Side-chain substitutions in a minibinder against NuoE

The target is NADH-quinone oxidoreductase subunit NuoE: MKNECDVVEVIINKYGGNHDSVIAILQDIQSEYHYLPETALRVVAKNLELPLIQVYGVATFFKAFSLKPRGEHLIKLCVGTACHVRGAQPALDEVKRQLGIEAGETTEDMMFTLETVNCLGACALGPIMVVGEEYHGEMSPKKIKKILSDYKKATRSRRHDEIRVGT

The starting binder is an 88-residue helical miniprotein: GAARARAERDFRFPASLLRQLERMALNRAAGKGEAERERIRRVFKERLEELRKSYLKLAREKEEVTFEDLFAAFKAEYAPVEALFFNQ

Here is the predicted structure of the unmutated complex.
């Protein structure tokens, strides 16, 4: 049962097909897919008998929802206003250069999403870059280049294997 | 009249959203005591009433009420309760 429509219908039926649960339904869909696909929103609108514009209204209103796939790896770079901002800016510039995107954007191949965060109370180990759940301290342009290269290689290898398995 | 009828039709879905949010807030407040749960119920009752008044005002004052008008009014009534869901 891998069809997106089937999965979405299972989620809807969990809540009795009731439009009074549209927020919970969208939360479960986003938990499954990590964003809200357009096709999923159309299935929700149809099954709950809601105008599609109302479903999109909910999906765009709450910060927790995303209508676009986020990159496979979320990069968080600390750029807090604390005493270490000077070191964080060259690091941010290097990440932007390596990925070809600005903060808040996702790479064209959907591999990375770049976000900036304020100081997390560990600026003495800064600049800090978090990739997914992995913390990297004392970031320099050279280390950033190496780390991102390693993630690119590992991700391309894994994506290649998934294609061979027939997804 | 016609303005009231339009306002009540427009209010139905946003009211459902606020009621869903109220249920979520009460669920998150489980174990915090009845006084906090009653405070939450009172706050959402107030947001619902203010939203209904806003929609009626829009319907009476504007020849054409847009989605943007209704969205802005809903956003204004959600703002006071946002902290219940967004740990700030």
């Amino acid at each position: 049962m891998k069809n997106e429509c089937d999965v979405v219908e299972v989620i809807i039926n969990k809540y009795g097909g009731n439009h009074d649960s549209v927020i919970a339904i969208l939360q479960d869909i986003q938990s499954e897919y990590h964003y809200l696909p357009e096709t999923a929103l159309r299935v929700v609108a149809k099954n709950l008998e809601l105008p599609l514009i109302q479903v999109y209204g909910v999906a765009t209103f709450f910060k927790a929802f995303s209508l676009k796939p986020r990159g496979e790896h979320l990069i968080k770079l600390c750029v807090g206003t604390a005493c270490h901002v000077r070191g964080a800016q060259p690091a941010l510039d290097e990440v932007k250069r390596q990925l070809g995107i600005e903060a808040g954007e996702t790479t064209e191949d959907m591999m990375f999403t770049l976000e900036t965060v304020n100081c997390l109370g560990a600026c003495a180990l800064g600049p800090i870059m978090v990739v997914g759940e992995e913390y990297h301290g004392e970031m320099s342009p050279k280390k950033i280049k190496k780390i991102l290269s390693d993630y690119k290689k590992a991700t391309r290898s894994r994506r290649h294997d998934e294609i061979r398995v027939g997804t | 009249g016609a303005a009231r009828a339009r306002a009540e039709r427009d209010f139905r879905f946003p009211a459902s959203l606020l009621r869903q949010l109220e249920r979520m807030a009460l669920n998150r407040a489980a174990g915090k005591g009845e006084a906090e749960r009653e405070r939450i119920r009172r706050v959402f009752k107030e947001r619902l009433e203010e939203l209904r008044k806003s929609y009626l005002k829009l319907a009476r004052e504007k020849e054409e009420v847009t989605f943007e008008d209704l969205f802005a009014a809903f956003k204004a009534e959600y703002a006071p309760v946002e902290a219940l869901f967004f740990n700030q």

The target site has a hydrophobic face, formed by Val22, Ile23, Val58, Phe61 and Phe62, bordered by a polar loop containing His19, Asp20 and Ser21. From the binder's first helix, Phe13, Leu17, Leu21 and Met24 lie against the hydrophobic face, while Ser16, Gln20 and Arg23 hydrogen-bond to the loop. From its third helix, Phe71, Phe74, Lys75 and Tyr78 gather around target Phe61.

All structures here are computed, and the effect of each change is inferred from a prediction of the interface, not from measurement. Every substitution is in the binder, and each candidate is built on and compared with the running best, initially the starting design.

Leu21Val + Ile40Val + Tyr55Phe is predicted to destabilize the complex. Binder Leu21 rests against target Ile23 and Phe62, and valine offers a shorter hydrophobic side chain. The other two positions, in the second helix, have no regular contact with the target. The candidate cannot be placed reliably, so its contacts do not show which change matters.

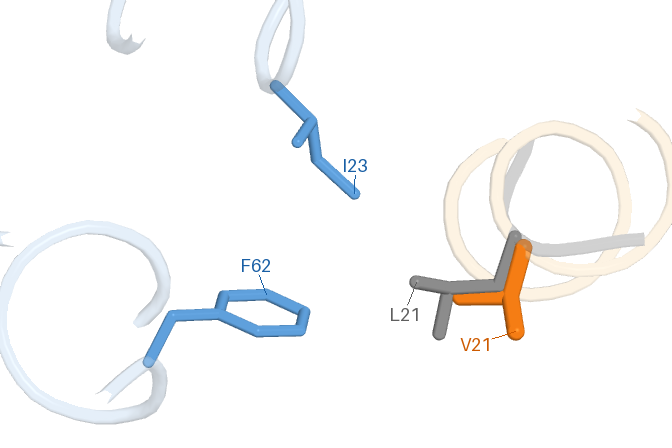
Leu21Val beside target Ile23 and Phe62, with the old side chain gray, the new one orange and target residues blue. Here and below, any dashes link polar atoms that lie close in one sampled model; only those that persist from model to model count as bonds in the text.

Met24Lys + Tyr78His is predicted to destabilize the complex, and the binding geometry becomes uncertain. Binder Met24 originally meets target Ile23, and Tyr78 leans on target Phe61 and Phe62. A charged lysine and a smaller, more polar ring are plausibly poorer partners for these nonpolar surfaces.

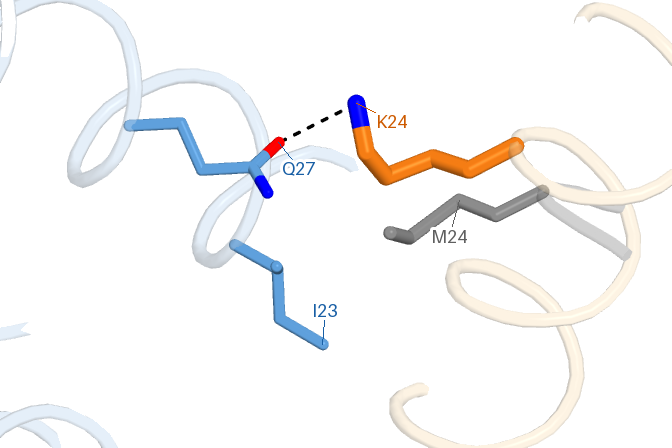
Met24Lys with target Ile23 and Gln27.

For Asp10Arg + Leu56Glu + Ala59Leu, the prediction is a less stable complex. None of the original residues consistently touches the target, and no dependable placement emerges, so contacts do not explain the result. The altered charges and bulk might disturb the binder's own fold.

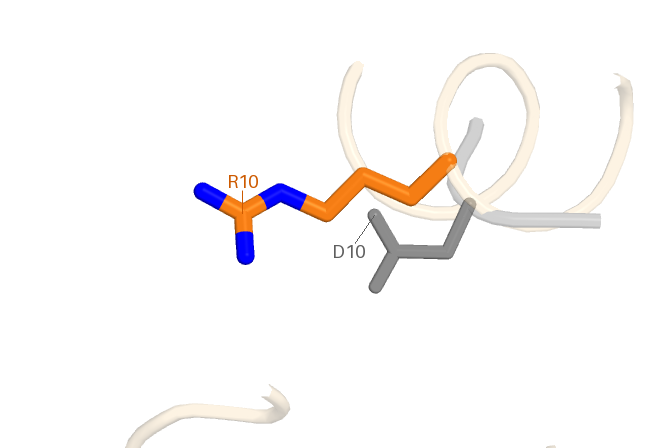
Asp10Arg, overlaid on the earlier design's pose, with no target residue near enough to draw.

Leu21Trp + Phe71Ile + Phe74Ile is predicted to destabilize the complex greatly. Two binder rings that contact target Phe61 give way to smaller, branched side chains, while a bulky indole replaces the leucine beside target Ile23 and Phe62. The new arrangement is uncertain, but all three replacements are hydrophobic, which suggests that shape matters as well as hydrophobicity.

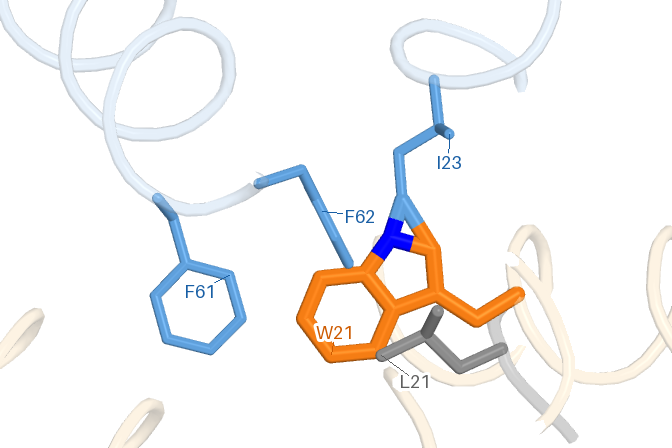
Leu21Trp with target Ile23, Phe61 and Phe62.

A large destabilization is predicted for Gln20Arg + Phe74Met. Binder Gln20 hydrogen-bonds to the backbone of target Asp20, Val22 and Ile23. Its amide can both donate and accept hydrogen bonds, whereas arginine's longer side chain only donates. Methionine also removes a ring from beside target Phe61. Either change could explain why no reliable binding mode is found.

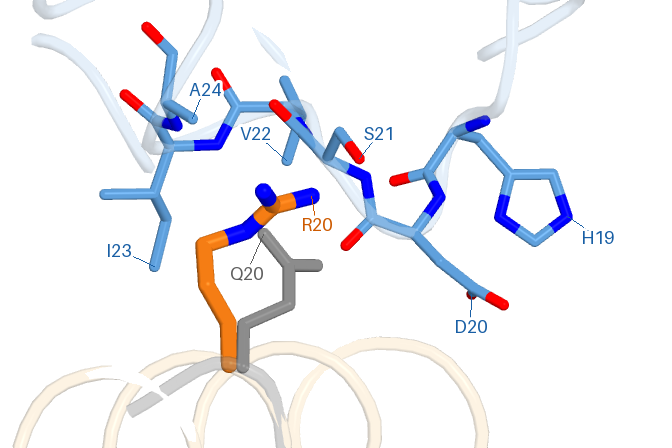
Gln20Arg, overlaid on the earlier design's pose, with target residues His19 through Ala24.

Phe13Leu + Ser16Gln is predicted to destabilize the complex severely, leaving the binder's position unresolved. Binder Phe13 lies against target Val22, Leu50, Gln54 and Val58, a patch that leucine may cover less well. Binder Ser16 hydrogen-bonds to target Asp20, and glutamine may be too long to reproduce that bond.

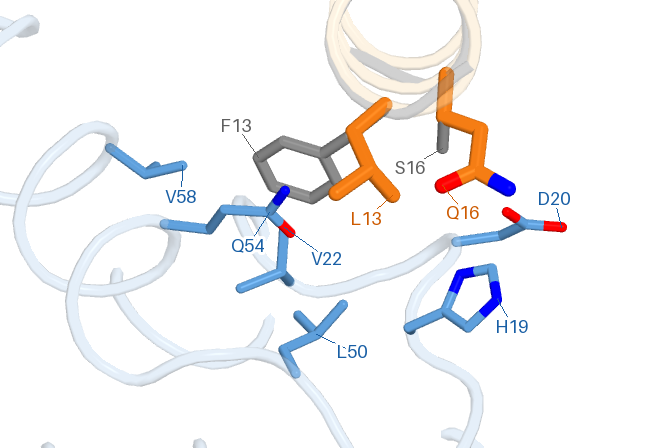
Phe13Leu and Ser16Gln, overlaid on the earlier design's pose, with target Asp20, Val22, Leu50, Gln54 and Val58.

Leu21Val + Lys53Arg is predicted to stabilize the complex and becomes the running best. Binder Val21 keeps the contact with target Phe62 but gives up Ile23, and position 53 makes no lasting contact as either lysine or arginine. The gains appear in the binder's third helix, where Phe67 now meets target Gln54, Phe71 meets Gly57, and Phe74 meets Phe62. A smaller residue at 21 may let this helix settle closer. However, Leu21Val also appears in the first candidate, with the opposite outcome, so the accompanying substitutions matter.

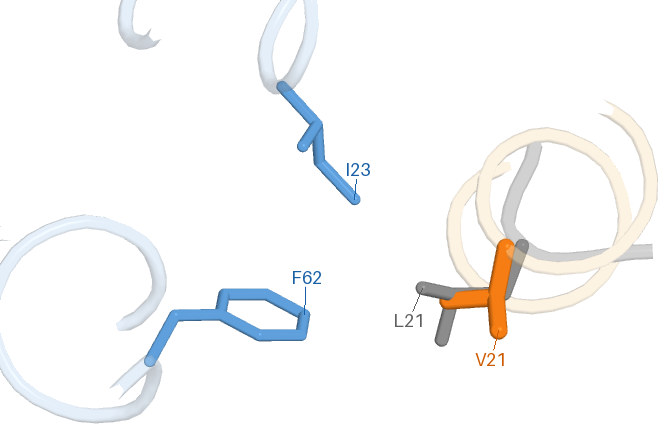
Leu21Val with target Ile23 and Phe62.

Arg23Gln + Phe67Trp + Phe71Tyr is predicted to destabilize the complex sharply. Binder Gln23 loses the hydrogen bond that arginine makes to the backbone of target Asp20. Binder Trp67 retains the contacts with target Ile53 and Gln54, and Tyr71 stays against target Gly57 and Phe61 while adding hydrogen bonds to the backbone of Gly57 and Val58. New bonds evidently do not guarantee a gain. The lost arginine, or the cost of accommodating larger, more polar rings, may outweigh them.

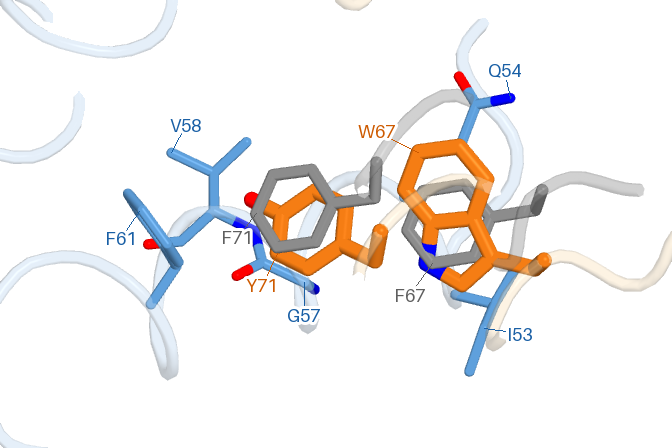
Phe71Tyr and Phe67Trp with target Ile53, Gln54, Gly57, Val58 and Phe61.

With Met24Ser + Phe71Leu, the complex is predicted to lose stability. Binder Met24 only grazes target Ile23 and Gln27, and serine has no consistent contact. Binder Leu71 still meets target Phe61 but no longer Gly57. Binder Phe67 also loses target Gln54, and Phe74 loses target Phe62, although binder Phe85 picks that residue up. Glycine leaves a flat spot that a ring can cover, so the leucine may seat the third helix less well.

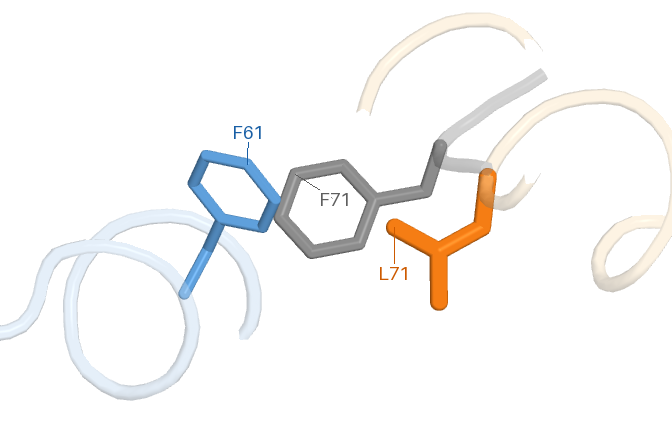
Phe71Leu beside target Phe61, with the old binder overlaid on the new pose.

Arg12Lys + Phe13Arg + Phe74Tyr is predicted to destabilize the complex greatly. Binder Arg12 only brushes target His19, and lysine preserves its charge. The other changes put a charge at binder position 13, which rests on target Gln54, and a hydroxyl on the ring that contacts target Phe61 and Phe62. Polar groups may be costly to bury here, though the placement is too uncertain to tell.

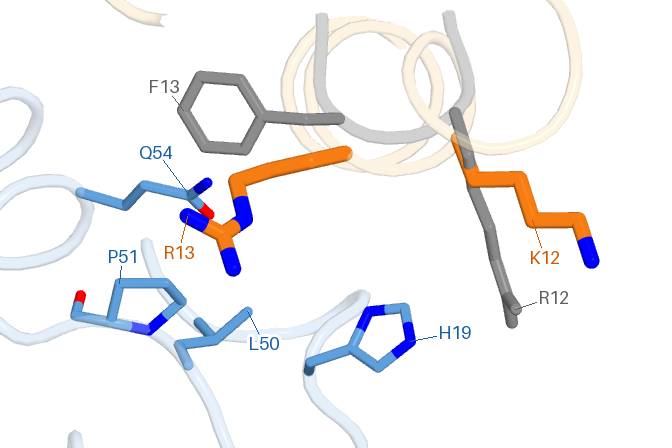
Phe13Arg and Arg12Lys, overlaid on the earlier design's pose, with target His19, Leu50, Pro51 and Gln54.

Leu17Gln + Glu82Gln brings a large predicted destabilization and no trustworthy placement. Binder Leu17 sits against target Ile23 and Val58, whose side chains offer an amide no hydrogen-bond partner. Binder Glu82, initially in a salt bridge with target Lys63, makes only marginal contact in the running best. The leucine therefore seems the likelier loss.

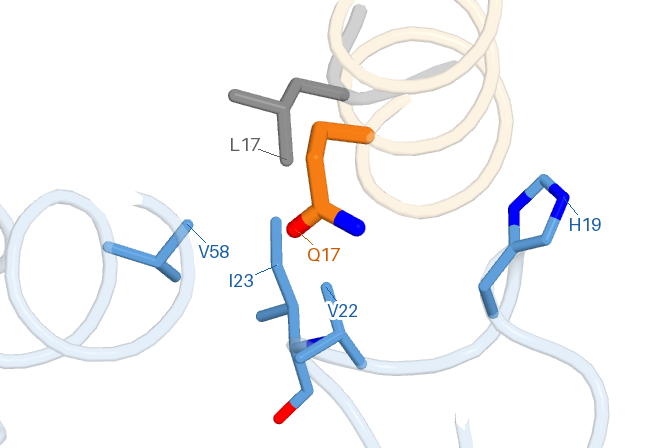
Leu17Gln, overlaid on the earlier design's pose, with target His19, Val22, Ile23 and Val58.

Arg23Gln + Phe71Leu + Phe74Ile is predicted to destabilize the complex heavily. It removes the binder arginine that bonds to target Asp20, together with two rings covering target Gly57, Phe61 and Phe62. The new contacts cannot be established, but the polar and hydrophobic parts of the interface are probably both weakened.

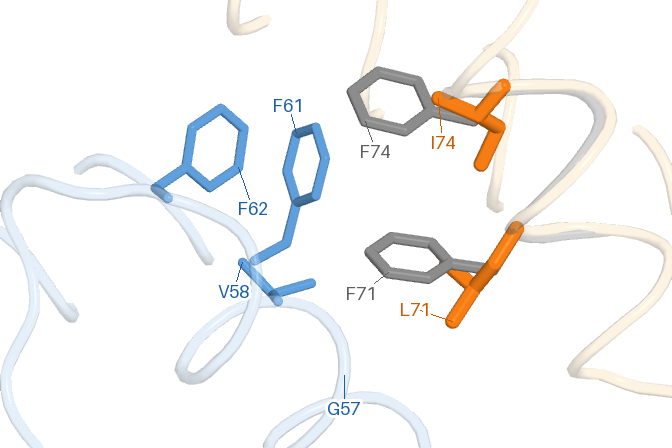
Phe71Leu and Phe74Ile, overlaid on the earlier design's pose, with target Gly57, Val58, Phe61 and Phe62.

Val21Leu + Arg23Gln is predicted to destabilize the complex. The restored binder leucine regains target Ile23, and binder Phe67 gains target Gly57, but binder Phe74 loses target Phe62. Binder Gln23 again fails to bond to target Asp20. This fits the idea that leucine at 21 keeps Phe74 away from target Phe62, although the missing arginine could equally account for the outcome.

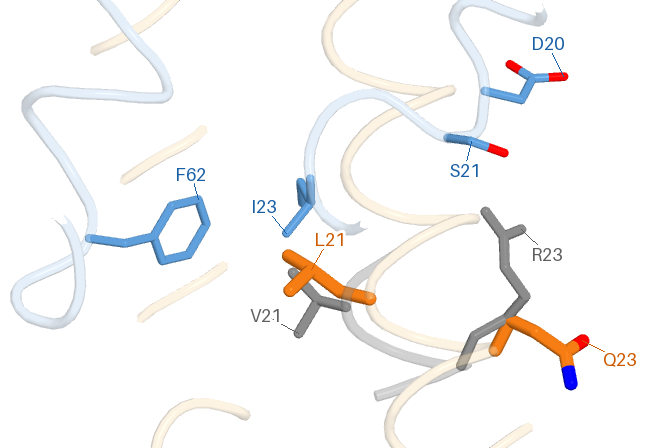
Val21Leu and Arg23Gln with target Asp20, Ser21, Ile23 and Phe62.

For Phe13Ser + Phe67Tyr, the predicted destabilization is large. Both binder phenylalanines contact target Gln54, and Phe67 also meets target Ile53. Serine removes an entire ring, while tyrosine adds a hydroxyl that needs water or a bonding partner. Lost nonpolar coverage is a reasonable explanation, but no firm binding geometry is available to check it.

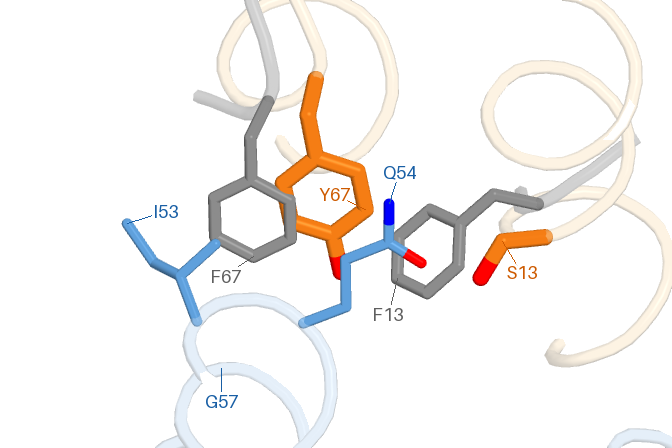
Phe67Tyr and Phe13Ser with target Ile53, Gln54 and Gly57.

Phe67Val + Tyr78Val is predicted to destabilize the complex greatly, and the binder's placement is again doubtful. The original rings lie at opposite ends of the third helix's contact strip, one on target Ile53 and Gln54, the other on target Phe61 and Phe62. Valine is probably too short to replace them, and it is also a poor helix former.

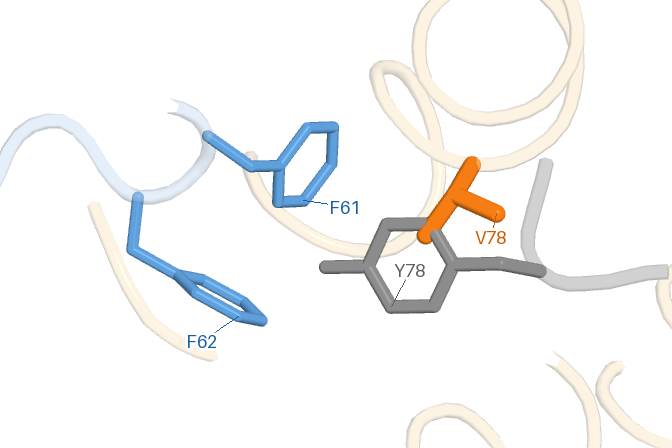
Tyr78Val with target Phe61 and Phe62.

Arg12Glu + Glu49Asp + Lys57Arg is predicted to stabilize the complex, and all three are carried into the running best. Binder position 12 goes from skimming target His19 to placing a negative charge near target Asp20, which would ordinarily be repulsive. The two second-helix positions make no persistent target contact before or after. The contacts do not explain this gain.

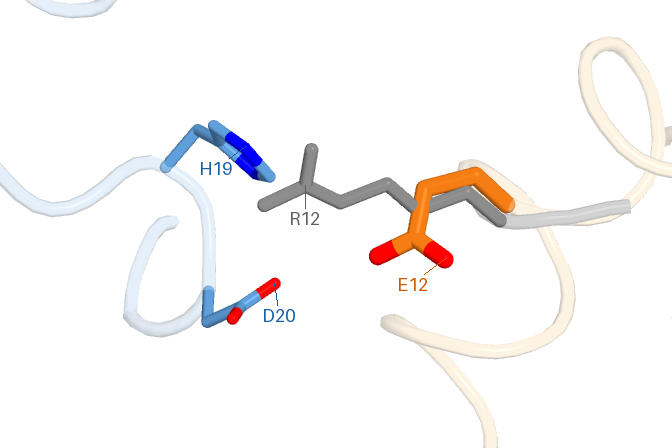
Arg12Glu with target His19 and Asp20.

A more stable complex is predicted for Gly1Ser + Leu48His, which becomes the running best. Neither position, one at the N-terminus and one in the second helix, engages the target before or after. Elsewhere, binder Glu12 gains a hydrogen bond to target His19, and binder Arg23 gains a salt bridge with target Asp20. Any benefit is presumably indirect, perhaps through a small shift of the first helix.

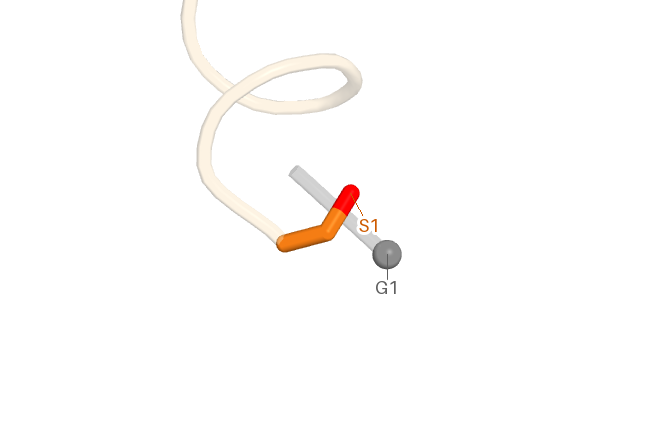
Gly1Ser, with no target residue near enough to draw.

Phe13Trp + Phe74Leu is predicted to destabilize the complex strongly. Binder Trp13 extends beyond target Gln54 to His19, Val22, Leu50 and Val58, and hydrogen-bonds to His19. Binder Val21 gains target Phe62, and Phe71 gains target Val58. Against this, binder Leu74 keeps target Phe61 but loses Phe62, binder Glu12 parts from target His19 and Asp20, and binder Arg19 loses its salt bridge with target Asp20. The indole may disrupt the polar network, or the missing ring at 74 may be the greater cost.

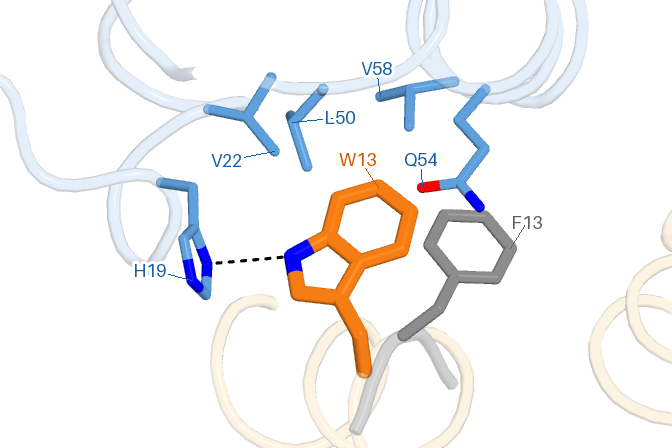
Phe13Trp with target His19, Val22, Leu50, Gln54 and Val58.

The overall best design carries Gly1Ser + Arg12Glu + Leu21Val + Leu48His + Glu49Asp + Lys53Arg + Lys57Arg. It is predicted to form a far more stable complex than the starting design, and its interface is modelled with confidence.

Its sequence is: SAARARAERDFEFPASLLRQVERMALNRAAGKGEAERERIRRVFKERHDELRRSYLRLAREKEEVTFEDLFAAFKAEYAPVEALFFNQ

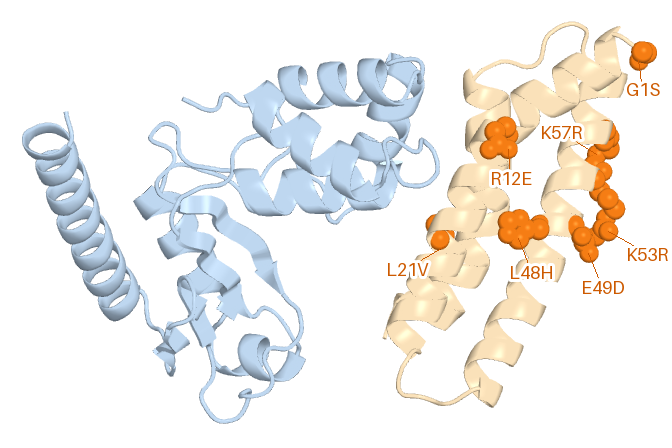
The whole final complex, with the target pale blue, the binder pale orange and side chains that differ from the start as orange spheres.

Because every candidate combines substitutions, preferences at individual positions remain inferences. On the hydrophobic face, the predictions favor a strip of binder aromatics: Phe67 on target Ile53 and Gln54, Phe71 on target Gly57 and Phe61, and Phe74 and Tyr78 on target Phe61 and Phe62, with binder Lys75 alongside. From the first helix, they favor Phe13 against target Gln54 and a nonpolar Leu17 against target Ile23 and Val58. A compact valine at binder position 21 suits this arrangement, depending on the rest of the sequence.

At the polar loop, the predictions favor binder Gln20 bonding to the target backbone, with binder Ser16, Arg19 and Arg23 surrounding target Asp20. Binder Glu12 is accommodated beside target His19 despite the nearby negative charge.

They disfavor trading the interface rings for aliphatic or polar side chains, enlarging those rings, putting a polar group at binder position 17, and giving up binder Gln20 or Arg23. Every candidate predicted to stabilize the complex keeps these central residues and changes only the edge of the interface or positions outside it.